Student: The target is the putative SOS mutagenesis protein UmuD from Prochlorococcus, possibly one domain of it: MKIPLLSDSVSAGFPSPADDYAEENIDLNEHLISNPFSTFFLRVKGDSMINSGIKDKDLIIVDKSLTAKPGNIIIAMIDGEFTIKRLSIKNNELYLKAENHKYPDFSFRNHIDIQIWGVVIYSIHSYL

The starting binder is a nanobody: EVKLVESGGGLVQPGGSLRLSCAASGSISSLKDVGWYRQTPGKQRDLVADIASSGIIDYGDSVKGRFTISRDNTKNTVYLQMNSLKPEDTAVYYCYGISEYYRLYWGQGTQVTVSS

Folding the sequences together gives this model.
């Protein structure tokens, strides 16, 4: 289903005819998702990533085909459970960082069962 | 275990070009990601460019359009072609690689200085 992407930047409402501003119709799945066979939606539970702007009950889009790089938010499997972390560098080594000080970080040296499952490419927060 | 050795740094005038090389002791195609970071004194290392094993390339915003990363599997080497160099590109450039086990390897760094 395609929905108009308007060409103008706005800081307020759109008091204009849609035909004058609609430059492109987009399907959000096609627009956001490059690798549909490796891409999944997940629902966020908890607030461990609140400082990165990912909130409880958000919908996240995860691509399993991407190589995780420093700075990426990723889904890791730790001790049989999925968790959301930021892949980060500290003391010239990789580690998994929680974006909430109340939650632990994880070192790859200290956990034999850490697997990176996919890279988070978008989060969607509902205001309604 | 992987060892990475950079070369090609030096002094160049603004607007000039320089090509960095990074030779790997193991097969470079076995790394999940390879590329370049740079660091100015007192600052954290910043991404310059990387190329994933899948072939996907990313560039830092400040170098996009001016720098090109490539690799040569026959020479087991990663290259960074730097064009239209600016004084703000002055930094130590580090080659890096990420193994399939998420071990991070760094080269020793090579100094690039852009000055008249």
């Amino acid at each position: 289903m395609k929905i108009p992407l308007l060409s103008d930047s706005v800081s307020a409402g759109f008091p204009s005819p849609a035909d004058d501003y609609a430059e492109e119709n987009i399907d959000l799945n096609e627009h956001l998702i490059s690798n549909p066979f490796s891409t999944f939606f997940l629902r966020v539970k908890g607030d461990s990533m609140i400082n990165s702007g990912i909130k409880d009950k958000d919908l996240i889009i995860v691509d399993k085909s991407l190589t995780a790089k420093p700075g990426n938010i990723i889904i890791a499997m730790i001790d049989g459970e999925f968790t959301i972390k930021r892949l980060s560098i500290k003391n010239n080594e990789l580690y998994l960082k929680a974006e909430n000080h109340k939650y632990p970080d994880f070192s790859f040296r200290n956990h034999i069962d850490i697997q990176i499952w996919g890279v988070v490419i978008y989060s969607i927060h509902s205001y309604l | 275990e992987v060892k990475l050795v950079e070369s090609g740094g030096g002094l160049v005038q603004p607007g000039g070009s320089l090509r960095l090389s990074c030779a790997a002791s193991g097969s470079i195609s076995s790394l999940k990601d390879v590329g370049w970071y740079r660091q100015t004194p007192g600052k954290q290392r910043d991404l310059v460019a990387d190329i994933a094993s899948s072939g996907i390339i990313d560039y830092g915003d400040s170098v996009k359009g001016r720098f090109t990363i490539s690799r040569d599997n026959t020479k087991n080497t990663v290259y960074l072609q730097m064009n239209s160099l600016k004084p703000e590109d002055t930094a130590v450039y580090y080659c890096y690689g990420i193994s399939e086990y998420y071990r991070l390897y760094w080269g020793q760094g090579t100094q690039v200085t852009v000055s008249s």

Where do they meet?

Tutor: The binder's CDR1 and CDR2 loops face the target's Thr67 and Lys69. CDR3 covers a largely hydrophobic target patch including Pro70, Ile89, Leu94, Phe108 and Ile116. Numbering is sequential along each chain. All structures and binding effects here are computed, not measured.

Student: Binder Tyr102 touches target Leu94, Phe108 and Ile116, while binder Leu104 touches Ile89, Glu93 and Leu94. What do Tyr102 to Met and Leu104 to Tyr do?

Tutor: The pair ranks far lower than the start, with no reliable pose. Either change could spoil the hydrophobic fit.

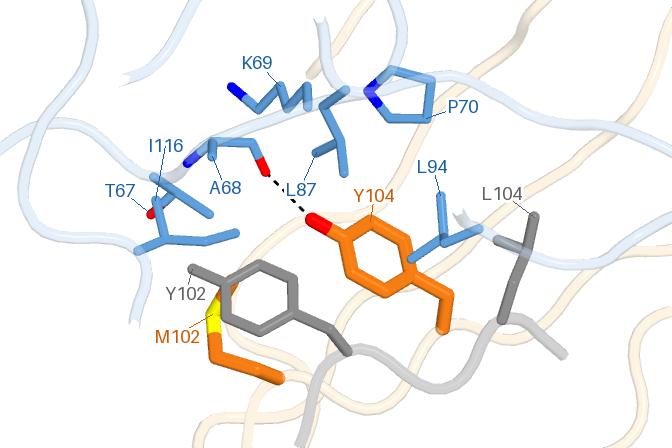
Leu104 to Tyr and Tyr102 to Met near target Leu94 and Ile116, with old side chains gray, new ones orange and target residues blue. Only one of the repeated predictions is pictured each time, with dashes for its possible hydrogen bonds; only those that persist from model to model count as bonds in the text.

Student: And Leu104 to Tyr with Asp50 to Tyr, replacing a salt bridge partner of target Lys69?

Tutor: Computed binding drops sharply, and the pose is uncertain. Lost charge or extra bulk may be responsible.

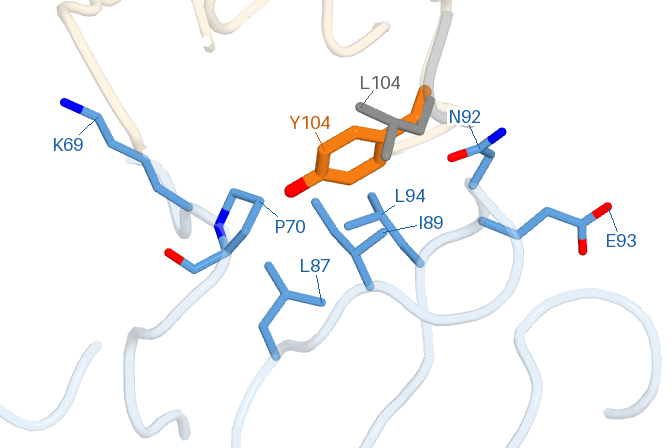
Leu104 to Tyr, overlaid on the earlier pose, beside target Ile89, Glu93 and Leu94.

Student: What about Asp50 to Lys plus Ile98 to Phe? That isoleucine rests against target Pro70 and Leu94.

Tutor: Predicted binding is far worse, without a dependable pose. Lysine might repel Lys69, or phenylalanine might crowd the patch.

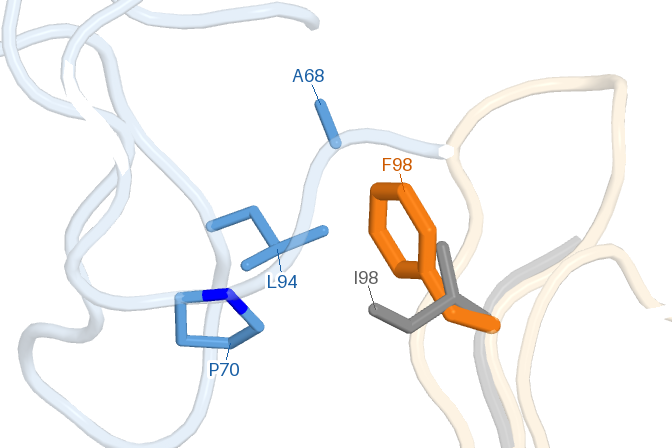
Ile98 to Phe, overlaid on the earlier pose, near target Pro70 and Leu94.

Student: Binder Asp33 lies against target Lys69. How does Asp33 to Val fare?

Tutor: It ranks higher and becomes the current lead. Valine keeps the contact. The aspartate makes no salt bridge, so a nonpolar group may better suit the lysine's hydrocarbon stem.

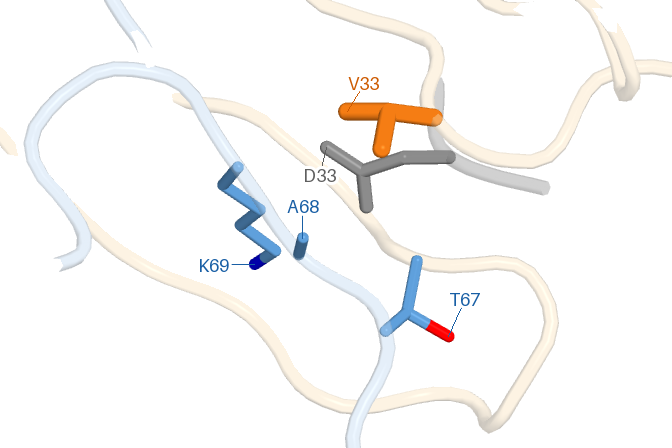
Asp33 to Val beside target Thr67, Ala68 and Lys69.

Student: What of Leu104 to Val alone, against target Ile89, Glu93 and Leu94?

Tutor: It is expected to hurt badly, and no convincing pose emerges. Valine is also hydrophobic, so leucine's reach and shape probably matter.

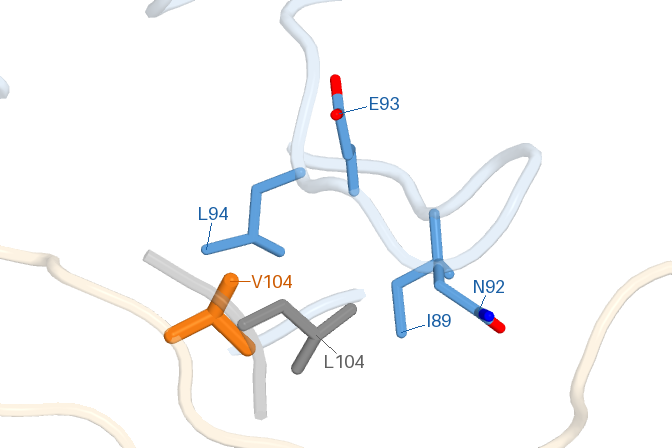
Leu104 to Val near target Ile89, Glu93 and Leu94.

Student: And Tyr102 to Phe, on target Leu94, Phe108 and Ile116?

Tutor: It ranks about level, so tyrosine stays. Phenylalanine keeps those contacts and adds target Ala68 and Leu87. The hydroxyl seems dispensable.

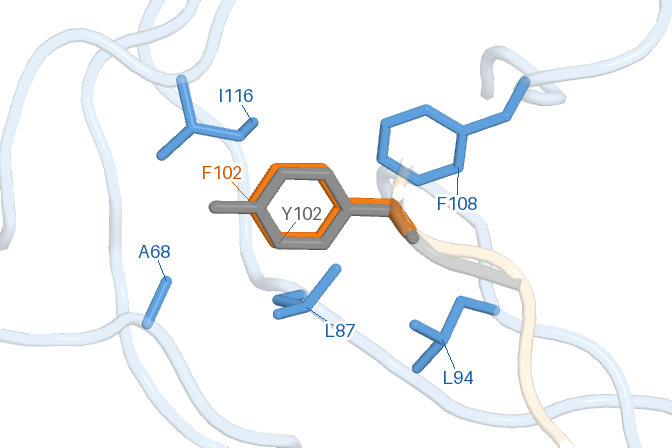
Tyr102 to Phe among target Leu87, Leu94, Phe108 and Ile116.

Student: Binder Ile57 and Tyr96 have no lasting target contact. What happens with Ile57 to Leu and Tyr96 to Leu?

Tutor: Computed binding goes down. Neither leucine engages the target, but binder Ile98 loses target Leu94, suggesting an indirect effect on loop shape.

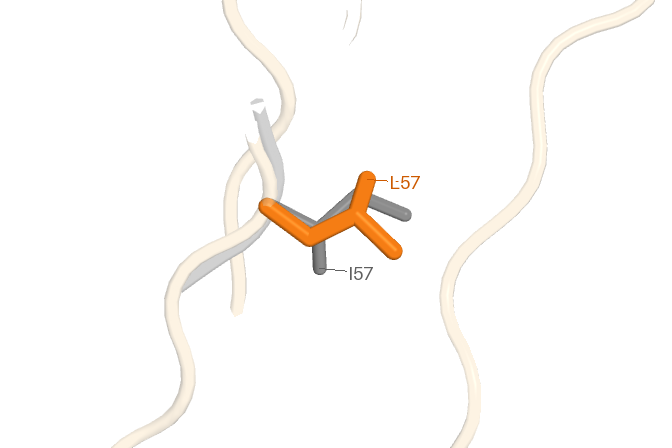
Ile57 to Leu, with no target residue close enough to draw.

Student: Binder Ser53 grazes target Thr67, and binder Ile56 grazes Leu66 and Lys69. What if Ser53 to Ala and Ile56 to Phe accompany Tyr102 to Trp on the hydrophobic patch?

Tutor: Predicted binding is about unchanged, and none is kept. Ala53 and Phe56 make no stable contact, while tryptophan touches the same residues as Phe102. That spot apparently accepts various aromatic rings.

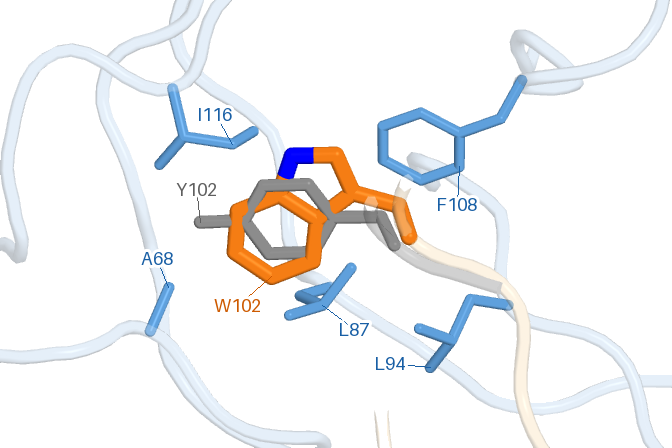
Tyr102 to Trp among target Leu87, Leu94, Phe108 and Ile116.

Student: Then Tyr102 to Ser on that patch, with Asp50 to Tyr at the Lys69 salt bridge?

Tutor: This ranks far worse and cannot be placed reliably. Losing the ring, the charge or both could explain it.

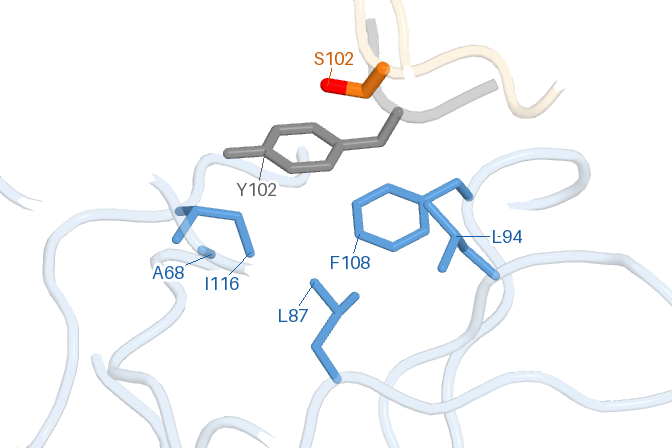
Tyr102 to Ser, overlaid on the earlier pose, near target Leu94, Phe108 and Ile116.

Student: Binder Ala52 touches target Thr67, and binder Asp58 forms a salt bridge with Lys69. What about Ala52 to Asp and Asp58 to Arg?

Tutor: The pair is predicted to bind better and joins Val33 in the current lead. Asp52 keeps Thr67 and forms a salt bridge with Lys69. Arg58 lies against Lys69 despite their like charges and hydrogen bonds to the backbone of target Pro70. Binder Asp50 loses its packing but retains its salt bridge. The new bonds plausibly outweigh the repulsion.

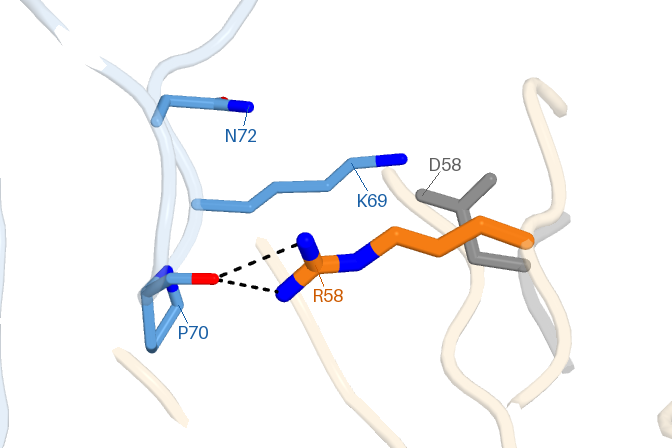
Asp58 to Arg beside target Lys69, Pro70 and Asn72.

Student: Suppose Arg58 to Tyr replaces that arginine, alongside Lys32 to Tyr and Tyr96 to Val? Lys32 touches target Thr67, and Tyr96 now brushes Pro70.

Tutor: Computed binding falls steeply. Tyr32 keeps Thr67, but Tyr58 and Val96 hold no contact, and binder Ile56 loses a backbone hydrogen bond to Lys69. The grip on that target loop probably loosens.

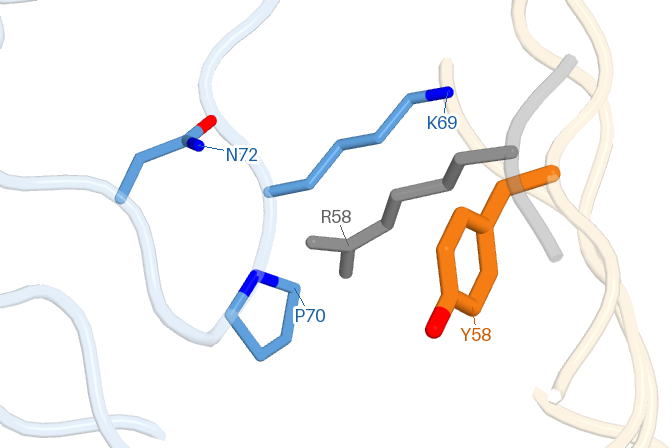
Arg58 to Tyr near target Lys69, Pro70 and Asn72.

Student: How about Asp50 to His and Arg58 to His, both at target Lys69, with Tyr102 to Leu on the hydrophobic patch?

Tutor: They rank much lower. His50 touches Lys69 without a salt bridge, His58 disengages, and Leu102 misses Leu94. Binder Arg45 gains target Asn92, but Lys32's contact and Ile56's hydrogen bond disappear. Several losses may add up.

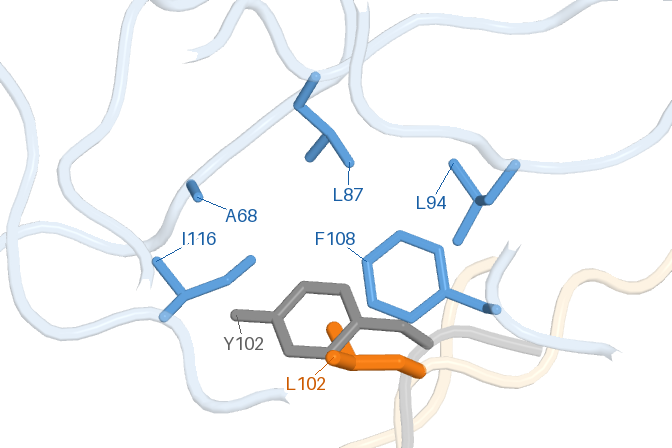
Tyr102 to Leu near target Leu94, Phe108 and Ile116.

Student: Binder Tyr101 makes no consistent contact. What does Tyr101 to Lys do?

Tutor: The ranking hardly moves, so it is not kept. Lysine also stays clear of the target, which likely explains why.

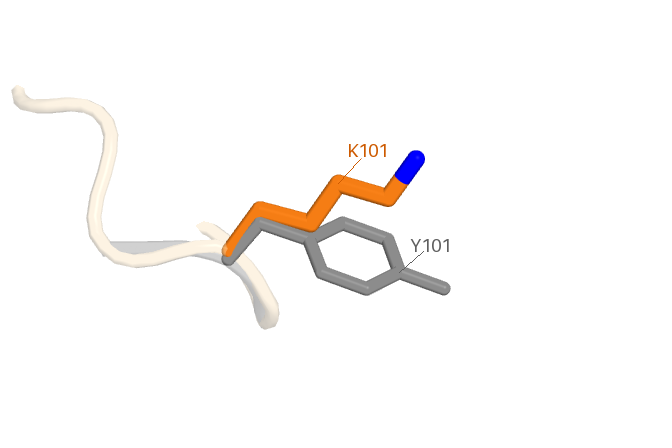
Tyr101 to Lys, with no target residue close enough to draw.

Student: And Val33 to Ile with Arg58 to Gly, where both old residues touch target Lys69?

Tutor: The pair is predicted to bind worse. Ile33 adds target Thr67, but Gly58 only skims Lys69, and the binder loses Asp52's salt bridge and Ile56's hydrogen bond. Arginine may help organize its neighbors.

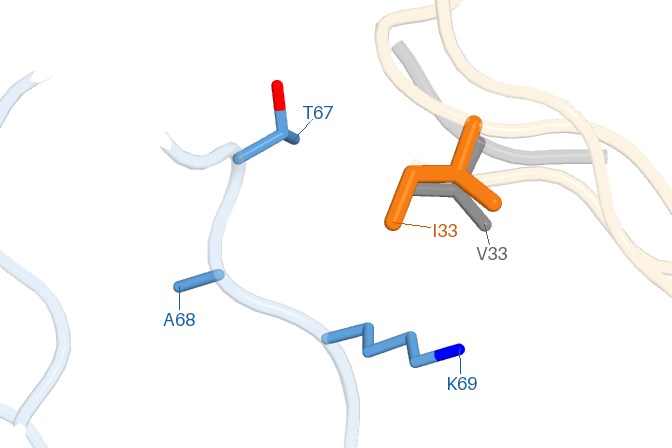
Val33 to Ile beside target Thr67, Ala68 and Lys69.

Student: Binder Ser54 has no regular contact, Tyr96 brushes target Pro70, and Ile98 touches Pro70 and Leu94. What of Ser54 to Asn, Tyr96 to Val and Ile98 to Met?

Tutor: Computed binding goes up, and all three enter the current lead. Asn54 lightly touches target Ser65 and Thr67, Val96 has no stable partner, Met98 keeps only Leu94, and binder Asp50 rests against Lys69 again. These contacts don't clearly explain the gain or single out one change.

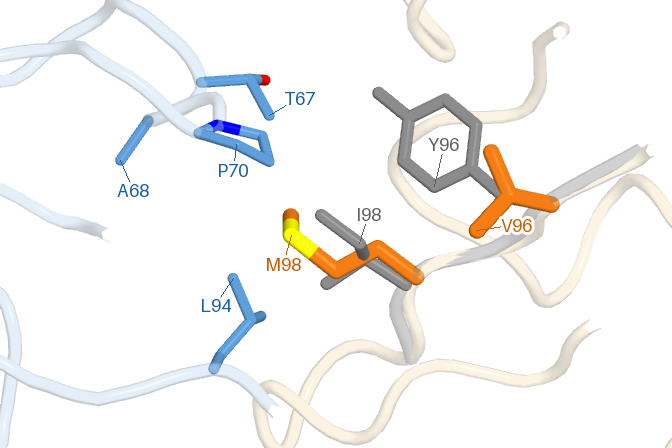
Ile98 to Met and Tyr96 to Val near target Pro70 and Leu94.

Student: What about Asp50 to Glu at the Lys69 salt bridge, with Leu104 to Val against target Ile89, Glu93 and Leu94?

Tutor: They are expected to hurt greatly, leaving no trustworthy pose. Val104 alone does similar harm, so glutamate's effect is unknown.

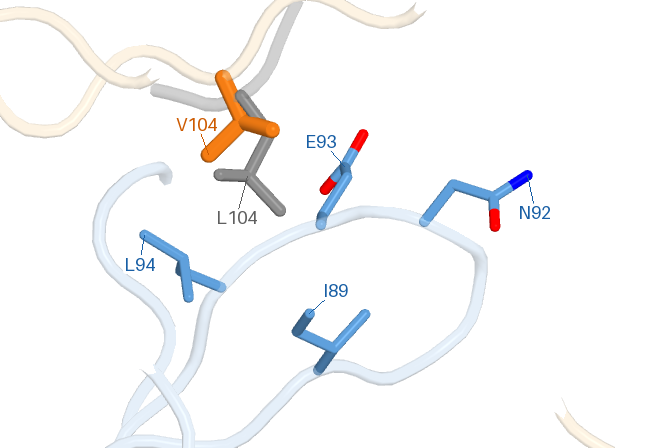
Leu104 to Val, overlaid on the earlier pose, near target Ile89, Glu93 and Leu94.

Student: Binder Asp52 touches target Thr67 and pairs with Lys69. How does Asp52 to Asn compare?

Tutor: It ranks far lower, with its placement unresolved. Asparagine is similar in size but neutral, so the charge appears important.

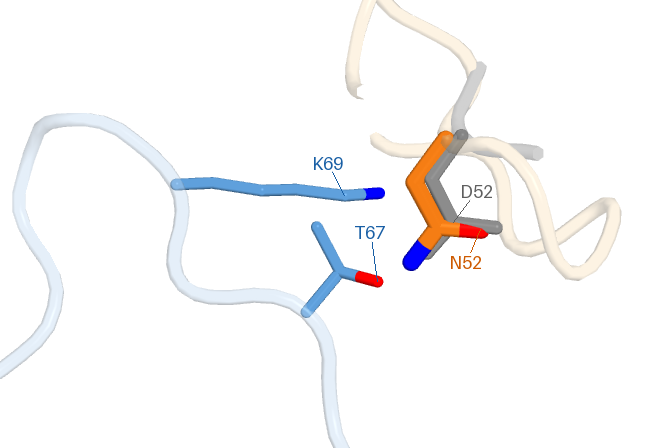
Asp52 to Asn, overlaid on the earlier pose, beside target Thr67 and Lys69.

Student: And Arg58 to Tyr by itself, where arginine contacts target Lys69 and Pro70?

Tutor: It is predicted to bind far worse. Tyr58 holds neither contact, although binder Arg45 gains a hydrogen bond to target Asn92. A rigid ring probably cannot copy arginine's reach to the backbone.

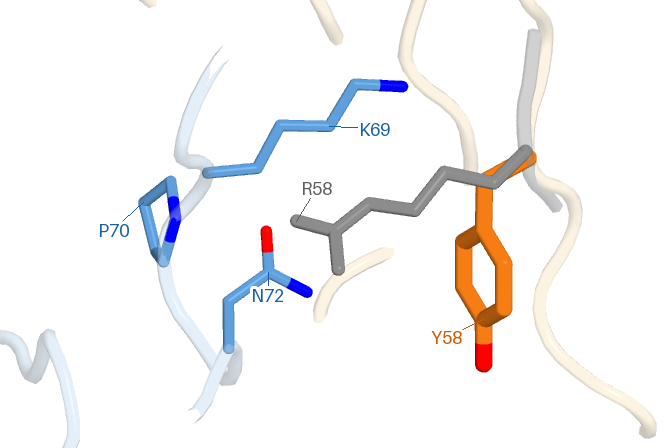
Arg58 to Tyr beside target Lys69, Pro70 and Asn72.

Student: Which design ranks best overall?

Tutor: The current lead, which carries Asp33 to Val, Ala52 to Asp, Ser54 to Asn, Asp58 to Arg, Tyr96 to Val and Ile98 to Met. It is predicted to bind far better than the start, with a confidently modelled interface: EVKLVESGGGLVQPGGSLRLSCAASGSISSLKVVGWYRQTPGKQRDLVADIDSNGIIRYGDSVKGRFTISRDNTKNTVYLQMNSLKPEDTAVYYCVGMSEYYRLYWGQGTQVTVSS

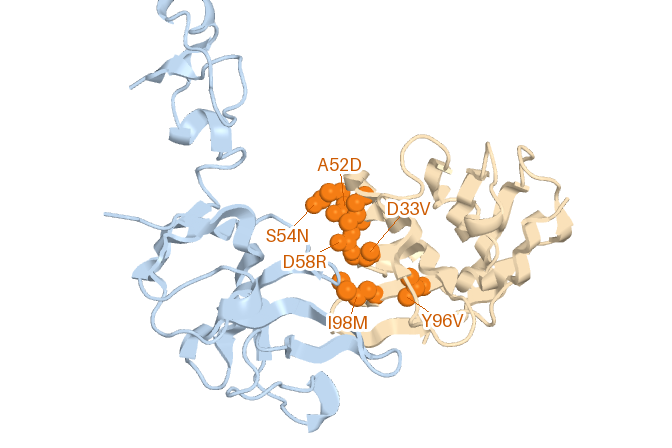
The final complex, with the target pale blue, the binder pale orange and side chains that differ from the start as orange spheres.

Student: So what does this target want from a binder?

Tutor: Around target Lys69, the predictions favor acidic Asp50 and Asp52, nonpolar Val33, a backbone hydrogen bond from Ile56, and Arg58 reaching to the backbone of target Pro70. On the hydrophobic patch, they favor an aromatic ring at binder position 102 and leucine at 104, with Met98 against target Leu94 and framework Trp106 hydrogen bonding to the backbone of target Asn92.

They argue against neutralizing Asp52, shortening Leu104 or putting tyrosine at 58. Replacing Asp50, enlarging Leu104 and removing the ring at 102 also look risky, though those changes appear only in combination with others.